# Tuning an antibody Fv against a phage portal protein

The target is a phage portal protein from Paenibacillaceae, or possibly one domain of it.

Target sequence: MSLNDSVKAIAEGCVNAMKLADVMPGVVVSAGPLVVRADQRLNLDDDFLIVPEHLTEQKLVIGGSEILLRKGLEAGDRVVLIRQQGALNFYVAGRLAP

Starting Fv: VH: QVQLQESGPGLVKPSETLSLTCTVSGFLVGDDFWHWVRQAPGKGLEWLGVIAGDGETAYNTPFTSRLTISVDTSKNQFSLKLSSVTAADTAVYYCARMGSGDDNHWGQGTLVTVSS VL: EIVLTQSPDFQSVTPKEKVTITCRASQSVGDRLHWYQQKPDQSPKLLIKHATSLQSGIPSRFSGSGSGTDFTLTINSLEAEDAATYYCQQHLNGTSTFGQGTKLEIK

Structure prediction before any mutation:
Amino acid sequence: MSLNDSVKAIAEGCVNAMKLADVMPGVVVSAGPLVVRADQRLNLDDDFLIVPEHLTEQKLVIGGSEILLRKGLEAGDRVVLIRQQGALNFYVAGRLAP
Amino acid sequence: QVQLQESGPGLVKPSETLSLTCTVSGFLVGDDFWHWVRQAPGKGLEWLGVIAGDGETAYNTPFTSRLTISVDTSKNQFSLKLSSVTAADTAVYYCARMGSGDDNHWGQGTLVTVSS
Amino acid sequence: EIVLTQSPDFQSVTPKEKVTITCRASQSVGDRLHWYQQKPDQSPKLLIKHATSLQSGIPSRFSGSGSGTDFTLTINSLEAEDAATYYCQQHLNGTSTFGQGTKLEIK
Repeated sequence: MSLNDSVKAIAEGCVNAMKLADVMPGVVVSAGPLVVRADQRLNLDDDFLIVPEHLTEQKLVIGGSEILLRKGLEAGDRVVLIRQQGALNFYVAGRLAP
Repeated sequence: QVQLQESGPGLVKPSETLSLTCTVSGFLVGDDFWHWVRQAPGKGLEWLGVIAGDGETAYNTPFTSRLTISVDTSKNQFSLKLSSVTAADTAVYYCARMGSGDDNHWGQGTLVTVSS
Repeated sequence: EIVLTQSPDFQSVTPKEKVTITCRASQSVGDRLHWYQQKPDQSPKLLIKHATSLQSGIPSRFSGSGSGTDFTLTINSLEAEDAATYYCQQHLNGTSTFGQGTKLEIK
């Protein structure tokens, strides 16, 4: 192994040890319970997921009728995931357009 | 159906490394998160750490200097190494998948005794 | 590190009575609090996930409540097979801790 190869390996090791945040695609596998497949590989259950309020369902009840103001995540939804720096959890940043 | 089974030596000498392997069947180890938990005789459960199928880990704080968890996708296994053991590390060691419902699976547990 | 403190450590209970076990977290875990049952010489069994969600195959006499830092496992009308040790678990941000356990015995 050359000196250049050794320096590169050390530098790569240092960067990997920082566990930097990463952005990846995901697909909602199920919504109750929430399961998201990250990068077509890892199945994330909701213990590893942070869902912002704008991706949760909101309804109002007016006069005995329900009005859906915001749909929650549904199976098949494509999402953007952000892997939190230094942790094994993922923020669901948003739902992609169809 | 998913099954997990711990294997490894039941006796380890003080100051040496405790090494265990969990063999996963019915599911690809690369596609999920896998945990190690231990229980000293007569004591409660102690979470040790987790590994993602892609190799990323998180460890319980007291173990960060002694614990290594690894995954071998070719054998569909994940492993635990705990260095510099003492009698306090005597416990039943469990491997586990901690999903909801039918995705929550534990091994049967294996007793590891740390003794001269 | 998030410490979970269960109460009581031990309880002896008459069958058919209501049992309440509490778990207090040292900082908020939202709803990321789970309950396990462990019988002697057996692996732990998940009862309740996310504070309140009863898992498939678990009798309806088990229920959970709470959020944030204070959580309760309730067993309505205790059965003989419920004699076991019960653990709360938090799993927030990819790491986890267990409570110290609550042992239930039948009088």

The site spans strands and loops, with hydrophobic L42, L44, F48 and L88, an acidic run from D45 to D47, and basic K19 and R83. Initially, heavy F33 rests on the hydrophobic patch, while light R32, H34, K49, H50 and H91 meet the acidic run. Numbering is sequential along each chain, and antibody residues are labelled heavy or light.

All structures and outcomes here are computed predictions of the interface, with nothing measured experimentally.

## 1. Light N93->P

Light N93->P in CDR-L3 leaves predicted binding about the same. Proline packs against target D47, F48, I50 and N89, where asparagine only grazes the surface. The gain may be offset because light H50 loses its hydrogen bond to target D47 and light D31 approaches the like-charged target D46. The starting Fv remains the working design.

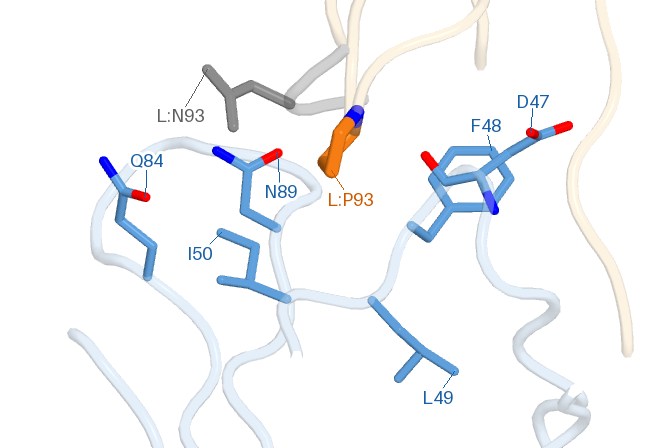
Light N93->P near target D47, F48, I50 and N89, with the old side chain gray, the new one orange and target residues blue. Here and below, any dashes link polar atoms that lie close in one sampled model; the description keeps to bonds found in a majority of the models.

## 2. Heavy A52->W

Heavy A52->W in CDR-H2 underperforms in silico. Alanine lightly brushes target L42 and L88, whereas the tryptophan variant cannot be placed reliably. The indole may be too large for the space, and alanine stays.

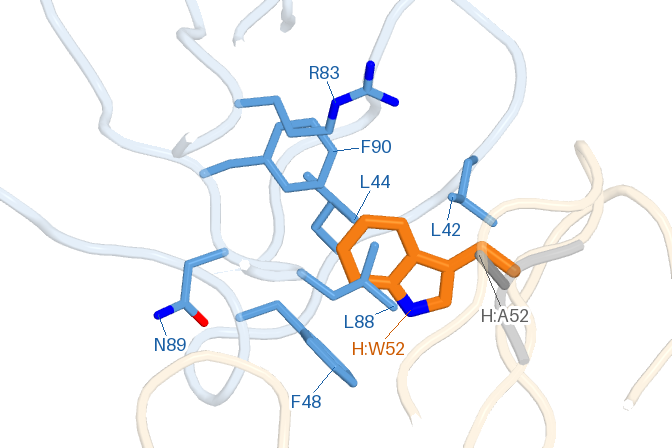
Heavy A52->W beside target L42, L44, F48 and L88.

## 3. Heavy G53->R

Predicted binding is weaker with heavy G53->R, also in CDR-H2. Glycine just reaches target L42, and the arginine variant has no dependable modelled arrangement. Crowding or a backbone that needs glycine could explain this. The mutation is dropped.

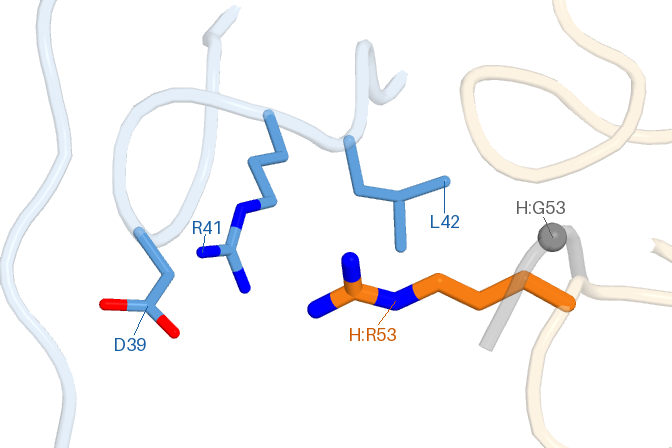
Heavy G53->R near target D39, R41 and L42.

## 4. Heavy F33->Y

Heavy F33->Y in CDR-H1 is computed to be neutral. Tyrosine preserves the packing on target L44, F48 and L88, adds L42, and hydrogen-bonds to the L88 backbone. However, light R32 and H50 lose hydrogen bonds to target L49 and D47 respectively, perhaps cancelling the benefit. Tyrosine is not adopted.

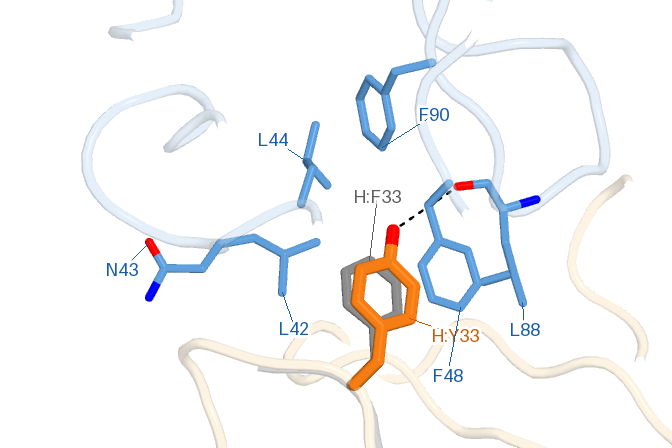
Heavy F33->Y among target L42, L44, F48 and L88.

## 5. Heavy H35->W

With heavy H35->W in CDR-H1, predicted binding holds level. Histidine skims target F48, while tryptophan finds no lasting contact. Heavy M98 now meets target F48, but losses include the salt bridge from light K49 to target D47. The working design is unchanged.

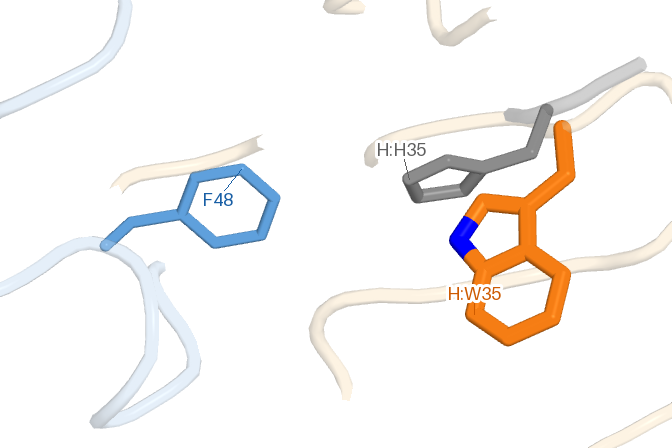
Heavy H35->W and target F48.

## 6. Heavy H35->L

Heavy H35->L also makes little difference in silico. Leucine has no steady target partner either, and the same heavy M98 gain and light K49 loss appear. The faint histidine contact with target F48 seems dispensable, but leucine is not kept.

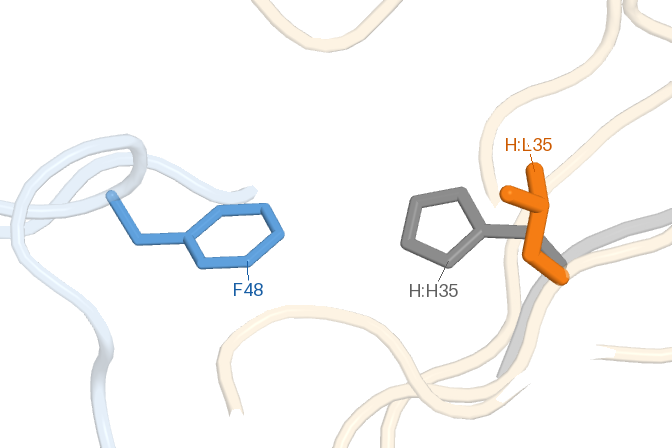
Heavy H35->L and target F48.

## 7. Heavy F33->P

The modelled interface improves with heavy F33->P. Proline retains target F48 but gives up L44 and L88, while heavy V50 and A52 settle against target F48 and L88 respectively. Heavy A58 leaves target L88, and the links from light K49 to target D45 and light H50 to target D47 disappear.

A compact, rigid residue may let CDR-H2 sit closer to the hydrophobic patch than either aromatic allows. This variant becomes the working design.

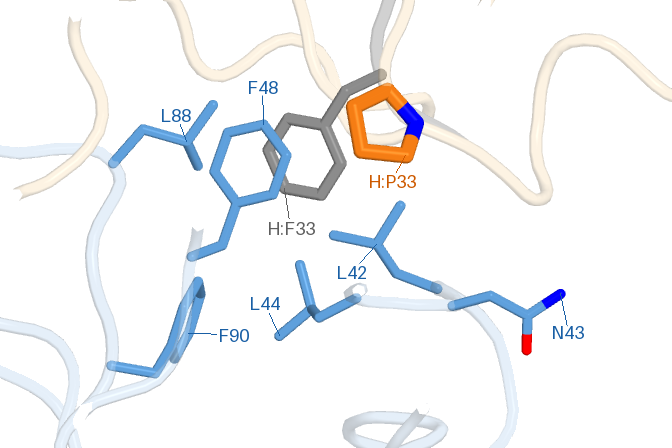
Heavy F33->P facing target L44, F48 and L88.

## 8. Light G94->N

Light G94->N in CDR-L3 performs on a par with the working design in silico. Glycine makes only glancing contacts, whereas asparagine packs against target A87 and hydrogen-bonds to the target L88 backbone. The contacts do not explain the lack of benefit, and glycine stays.

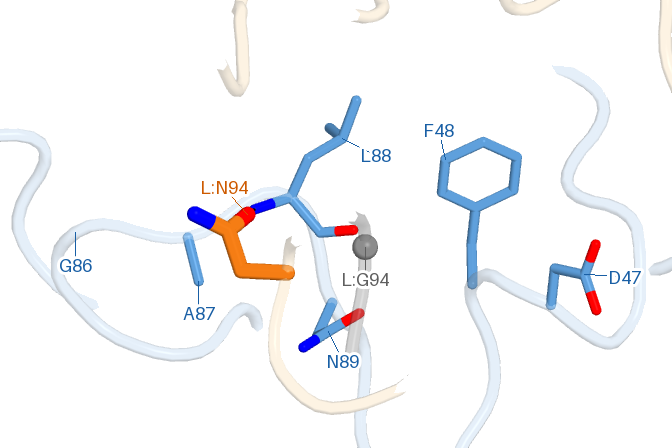
Light G94->N near target A87, L88 and N89.

## 9. Light G94->M

Predicted binding is much weaker with light G94->M. Glycine lies at the fringe of target D47, F48, L88 and N89, and the methionine variant yields no trustworthy placement. Since asparagine is tolerated, methionine's length or nonpolar character may be the problem. It is discarded.

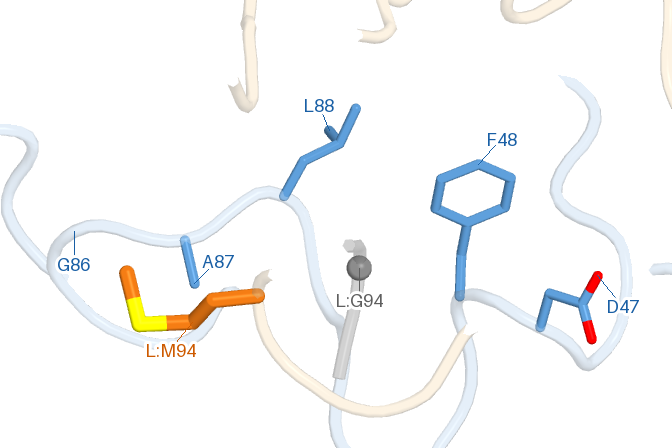
Light G94->M laid onto the earlier design's pose, near target D47, F48, A87 and L88.

## 10. Light H91->I

Light H91->I in CDR-L3 is computed to be unfavorable. Histidine lies against both target D47 and F48, but isoleucine reaches only D47. A flat, polar ring plausibly suits this boundary between an acid and an aromatic better, and histidine is retained.

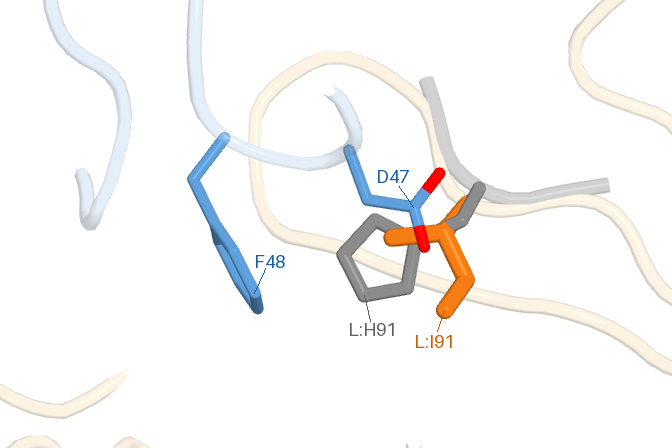
Light H91->I beside target D47 and F48.

## 11. Light H91->L

The modelled interface deteriorates sharply with light H91->L. Leucine likewise keeps target D47 and loses F48. Light N93 gains a backbone hydrogen bond with target D47 and packing on N89, without rescuing the variant, which is dropped. Why leucine fares worse than isoleucine is unclear from the contacts.

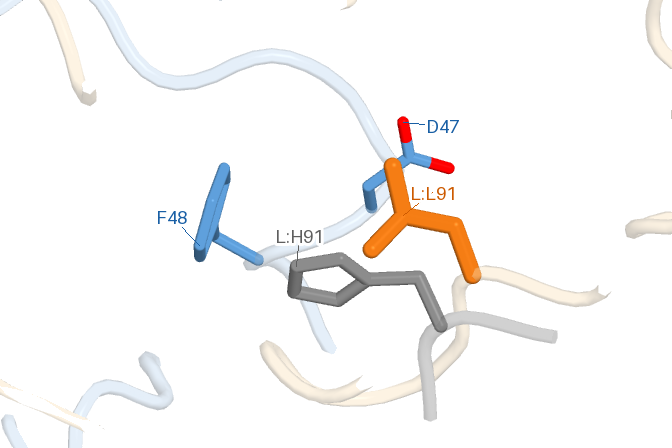
Light H91->L beside target D47 and F48.

## 12. Heavy D31->N

Heavy D31->N in CDR-H1 has no clear effect on predicted binding. The salt bridge to target R37 disappears, while the backbone hydrogen bond with target N43 survives. That suggests the charge contributes little here. The working design keeps aspartate.

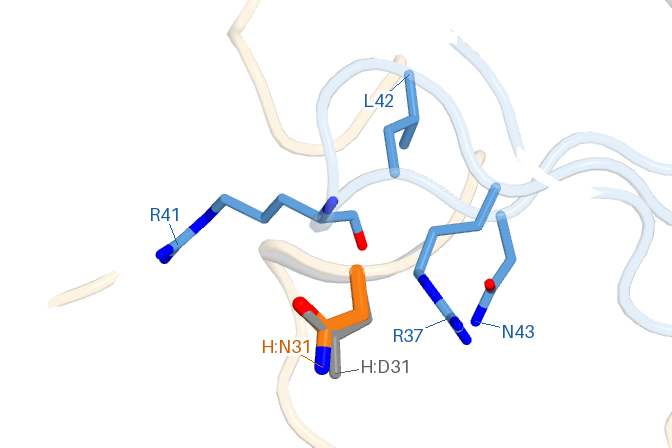
Heavy D31->N near target R37 and N43.

## 13. Heavy E56->D

Predicted binding is stronger with heavy E56->D in CDR-H2. Both acids form salt bridges with target K19 and R83, but aspartate also packs against target L88. Being a methylene shorter, it may fit more snugly and lose less freedom on binding. The mutation is carried forward.

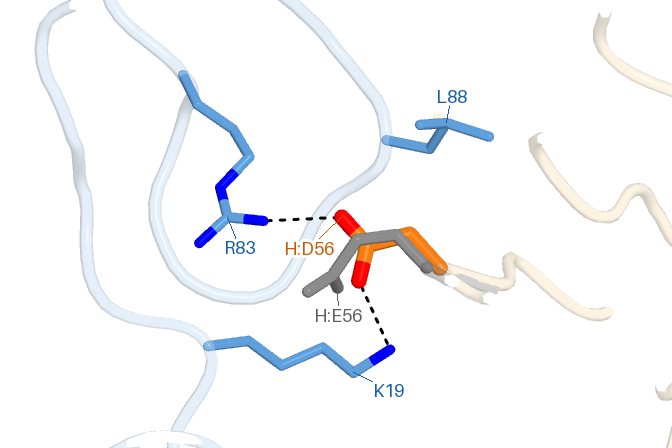
Heavy E56->D with target K19, R83 and L88.

## 14. Heavy D32->Y

Heavy D32->Y in CDR-H1 outperforms the working design in silico. Aspartate's hydrogen bond to target N43 gives way to tyrosine packing on that residue, and the heavy D31 backbone gains a further hydrogen bond to it. The ring may help seat the loop along the target strand. Tyrosine joins the working design.

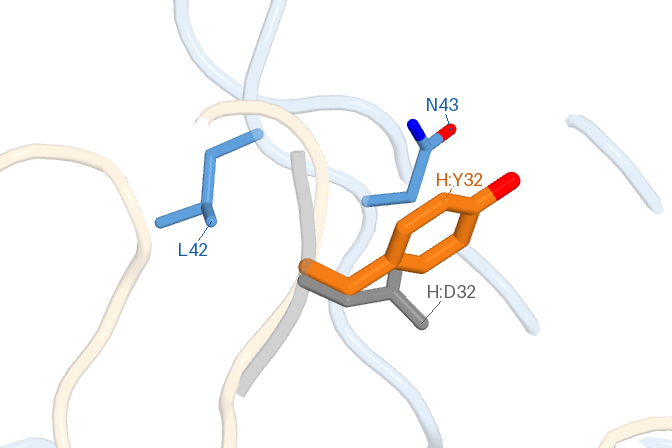
Heavy D32->Y next to target L42 and N43.

## 15. Light H91->I

On the updated working design, light H91->I again underperforms in silico. As before, contact with target D47 persists and contact with F48 is lost. The heavy-chain changes apparently do not make this histidine replaceable, so it stays.

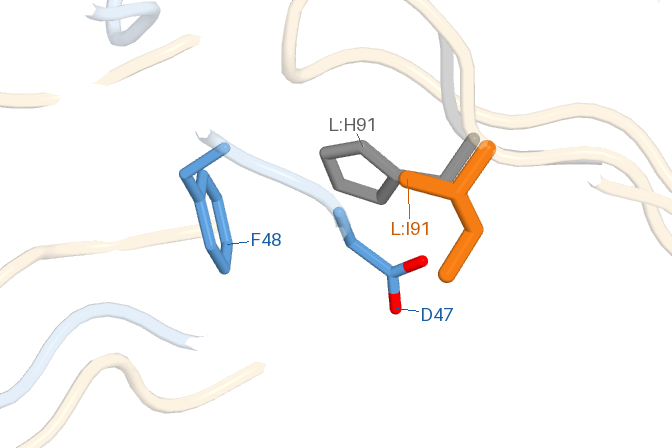
Light H91->I with target D47 and F48.

## 16. Heavy S100->W

Heavy S100->W in CDR-H3 is computed to be roughly neutral. Tryptophan maintains serine's contact with target P33 and adds packing and a hydrogen bond to target D46. The cost of partly burying that acid might offset the gain. Serine is retained.

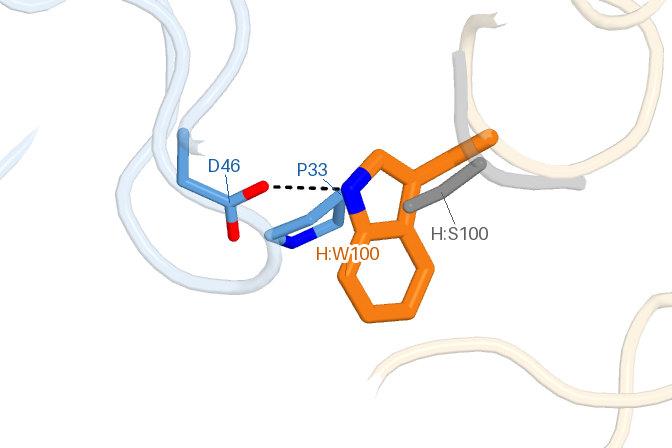
Heavy S100->W near target P33 and D46.

## 17. Heavy V50->M

With heavy V50->M in CDR-H2, predicted binding is weaker. Both residues contact target F48 and L88, but the heavy T57 backbone loses its hydrogen bond to target K19. The longer side chain may nudge the loop out of position, and valine stays.

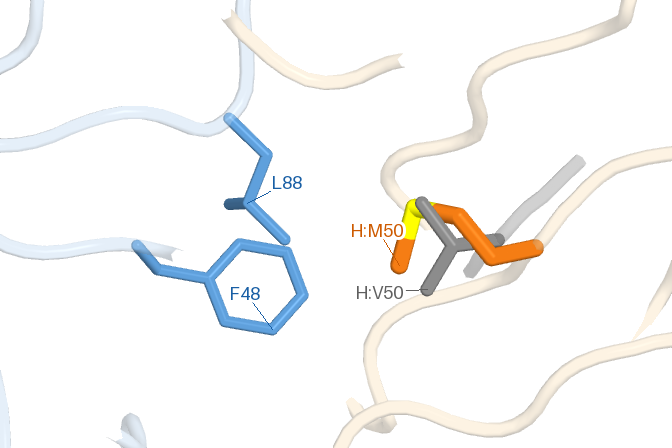
Heavy V50->M against target F48 and L88.

## The final design and what the target wants

The best design combines heavy F33->P, E56->D and D32->Y. It far outperforms the starting Fv in silico, although its interface is predicted with only moderate confidence.

Final Fv: VH: QVQLQESGPGLVKPSETLSLTCTVSGFLVGDYPWHWVRQAPGKGLEWLGVIAGDGDTAYNTPFTSRLTISVDTSKNQFSLKLSSVTAADTAVYYCARMGSGDDNHWGQGTLVTVSS VL: EIVLTQSPDFQSVTPKEKVTITCRASQSVGDRLHWYQQKPDQSPKLLIKHATSLQSGIPSRFSGSGSGTDFTLTINSLEAEDAATYYCQQHLNGTSTFGQGTKLEIK

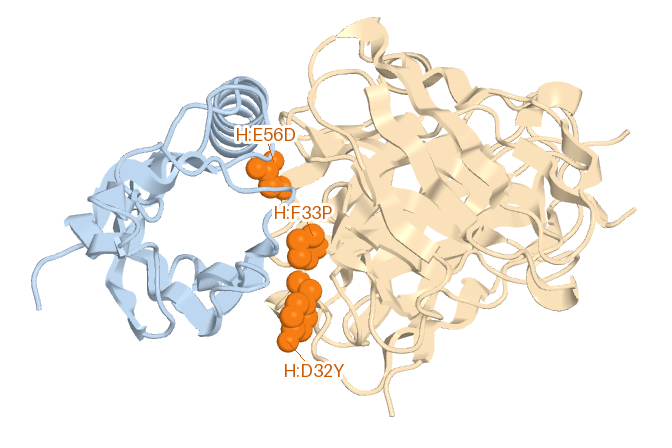
The final complex, with the target pale blue, the binder pale orange and side chains that differ from the start as orange spheres.

The predictions favor compact nonpolar side chains over target L42, F48 and L88, supplied by heavy P33, V50 and A52. Beside that patch, they favor a short acid, heavy D56, pairing with target R83 while touching L88, and the heavy T57 backbone bonding to target K19. At target N43, they favor aromatic packing from heavy Y32 alongside backbone hydrogen bonds from heavy D31.

Target D46 and D47 are met by basic and polar partners: light R32, H34, K49 and H50. Light H91 spans target D47 and F48, and its ring is preferred to either aliphatic replacement tried.

The models argue against tryptophan at heavy 52, arginine at heavy 53, methionine at heavy 50 or light 94, and isoleucine or leucine at light 91. Extra contacts alone, as with light N94 or heavy W100, do not ensure stronger predicted binding, so judge each mutation by its effect on the whole interface.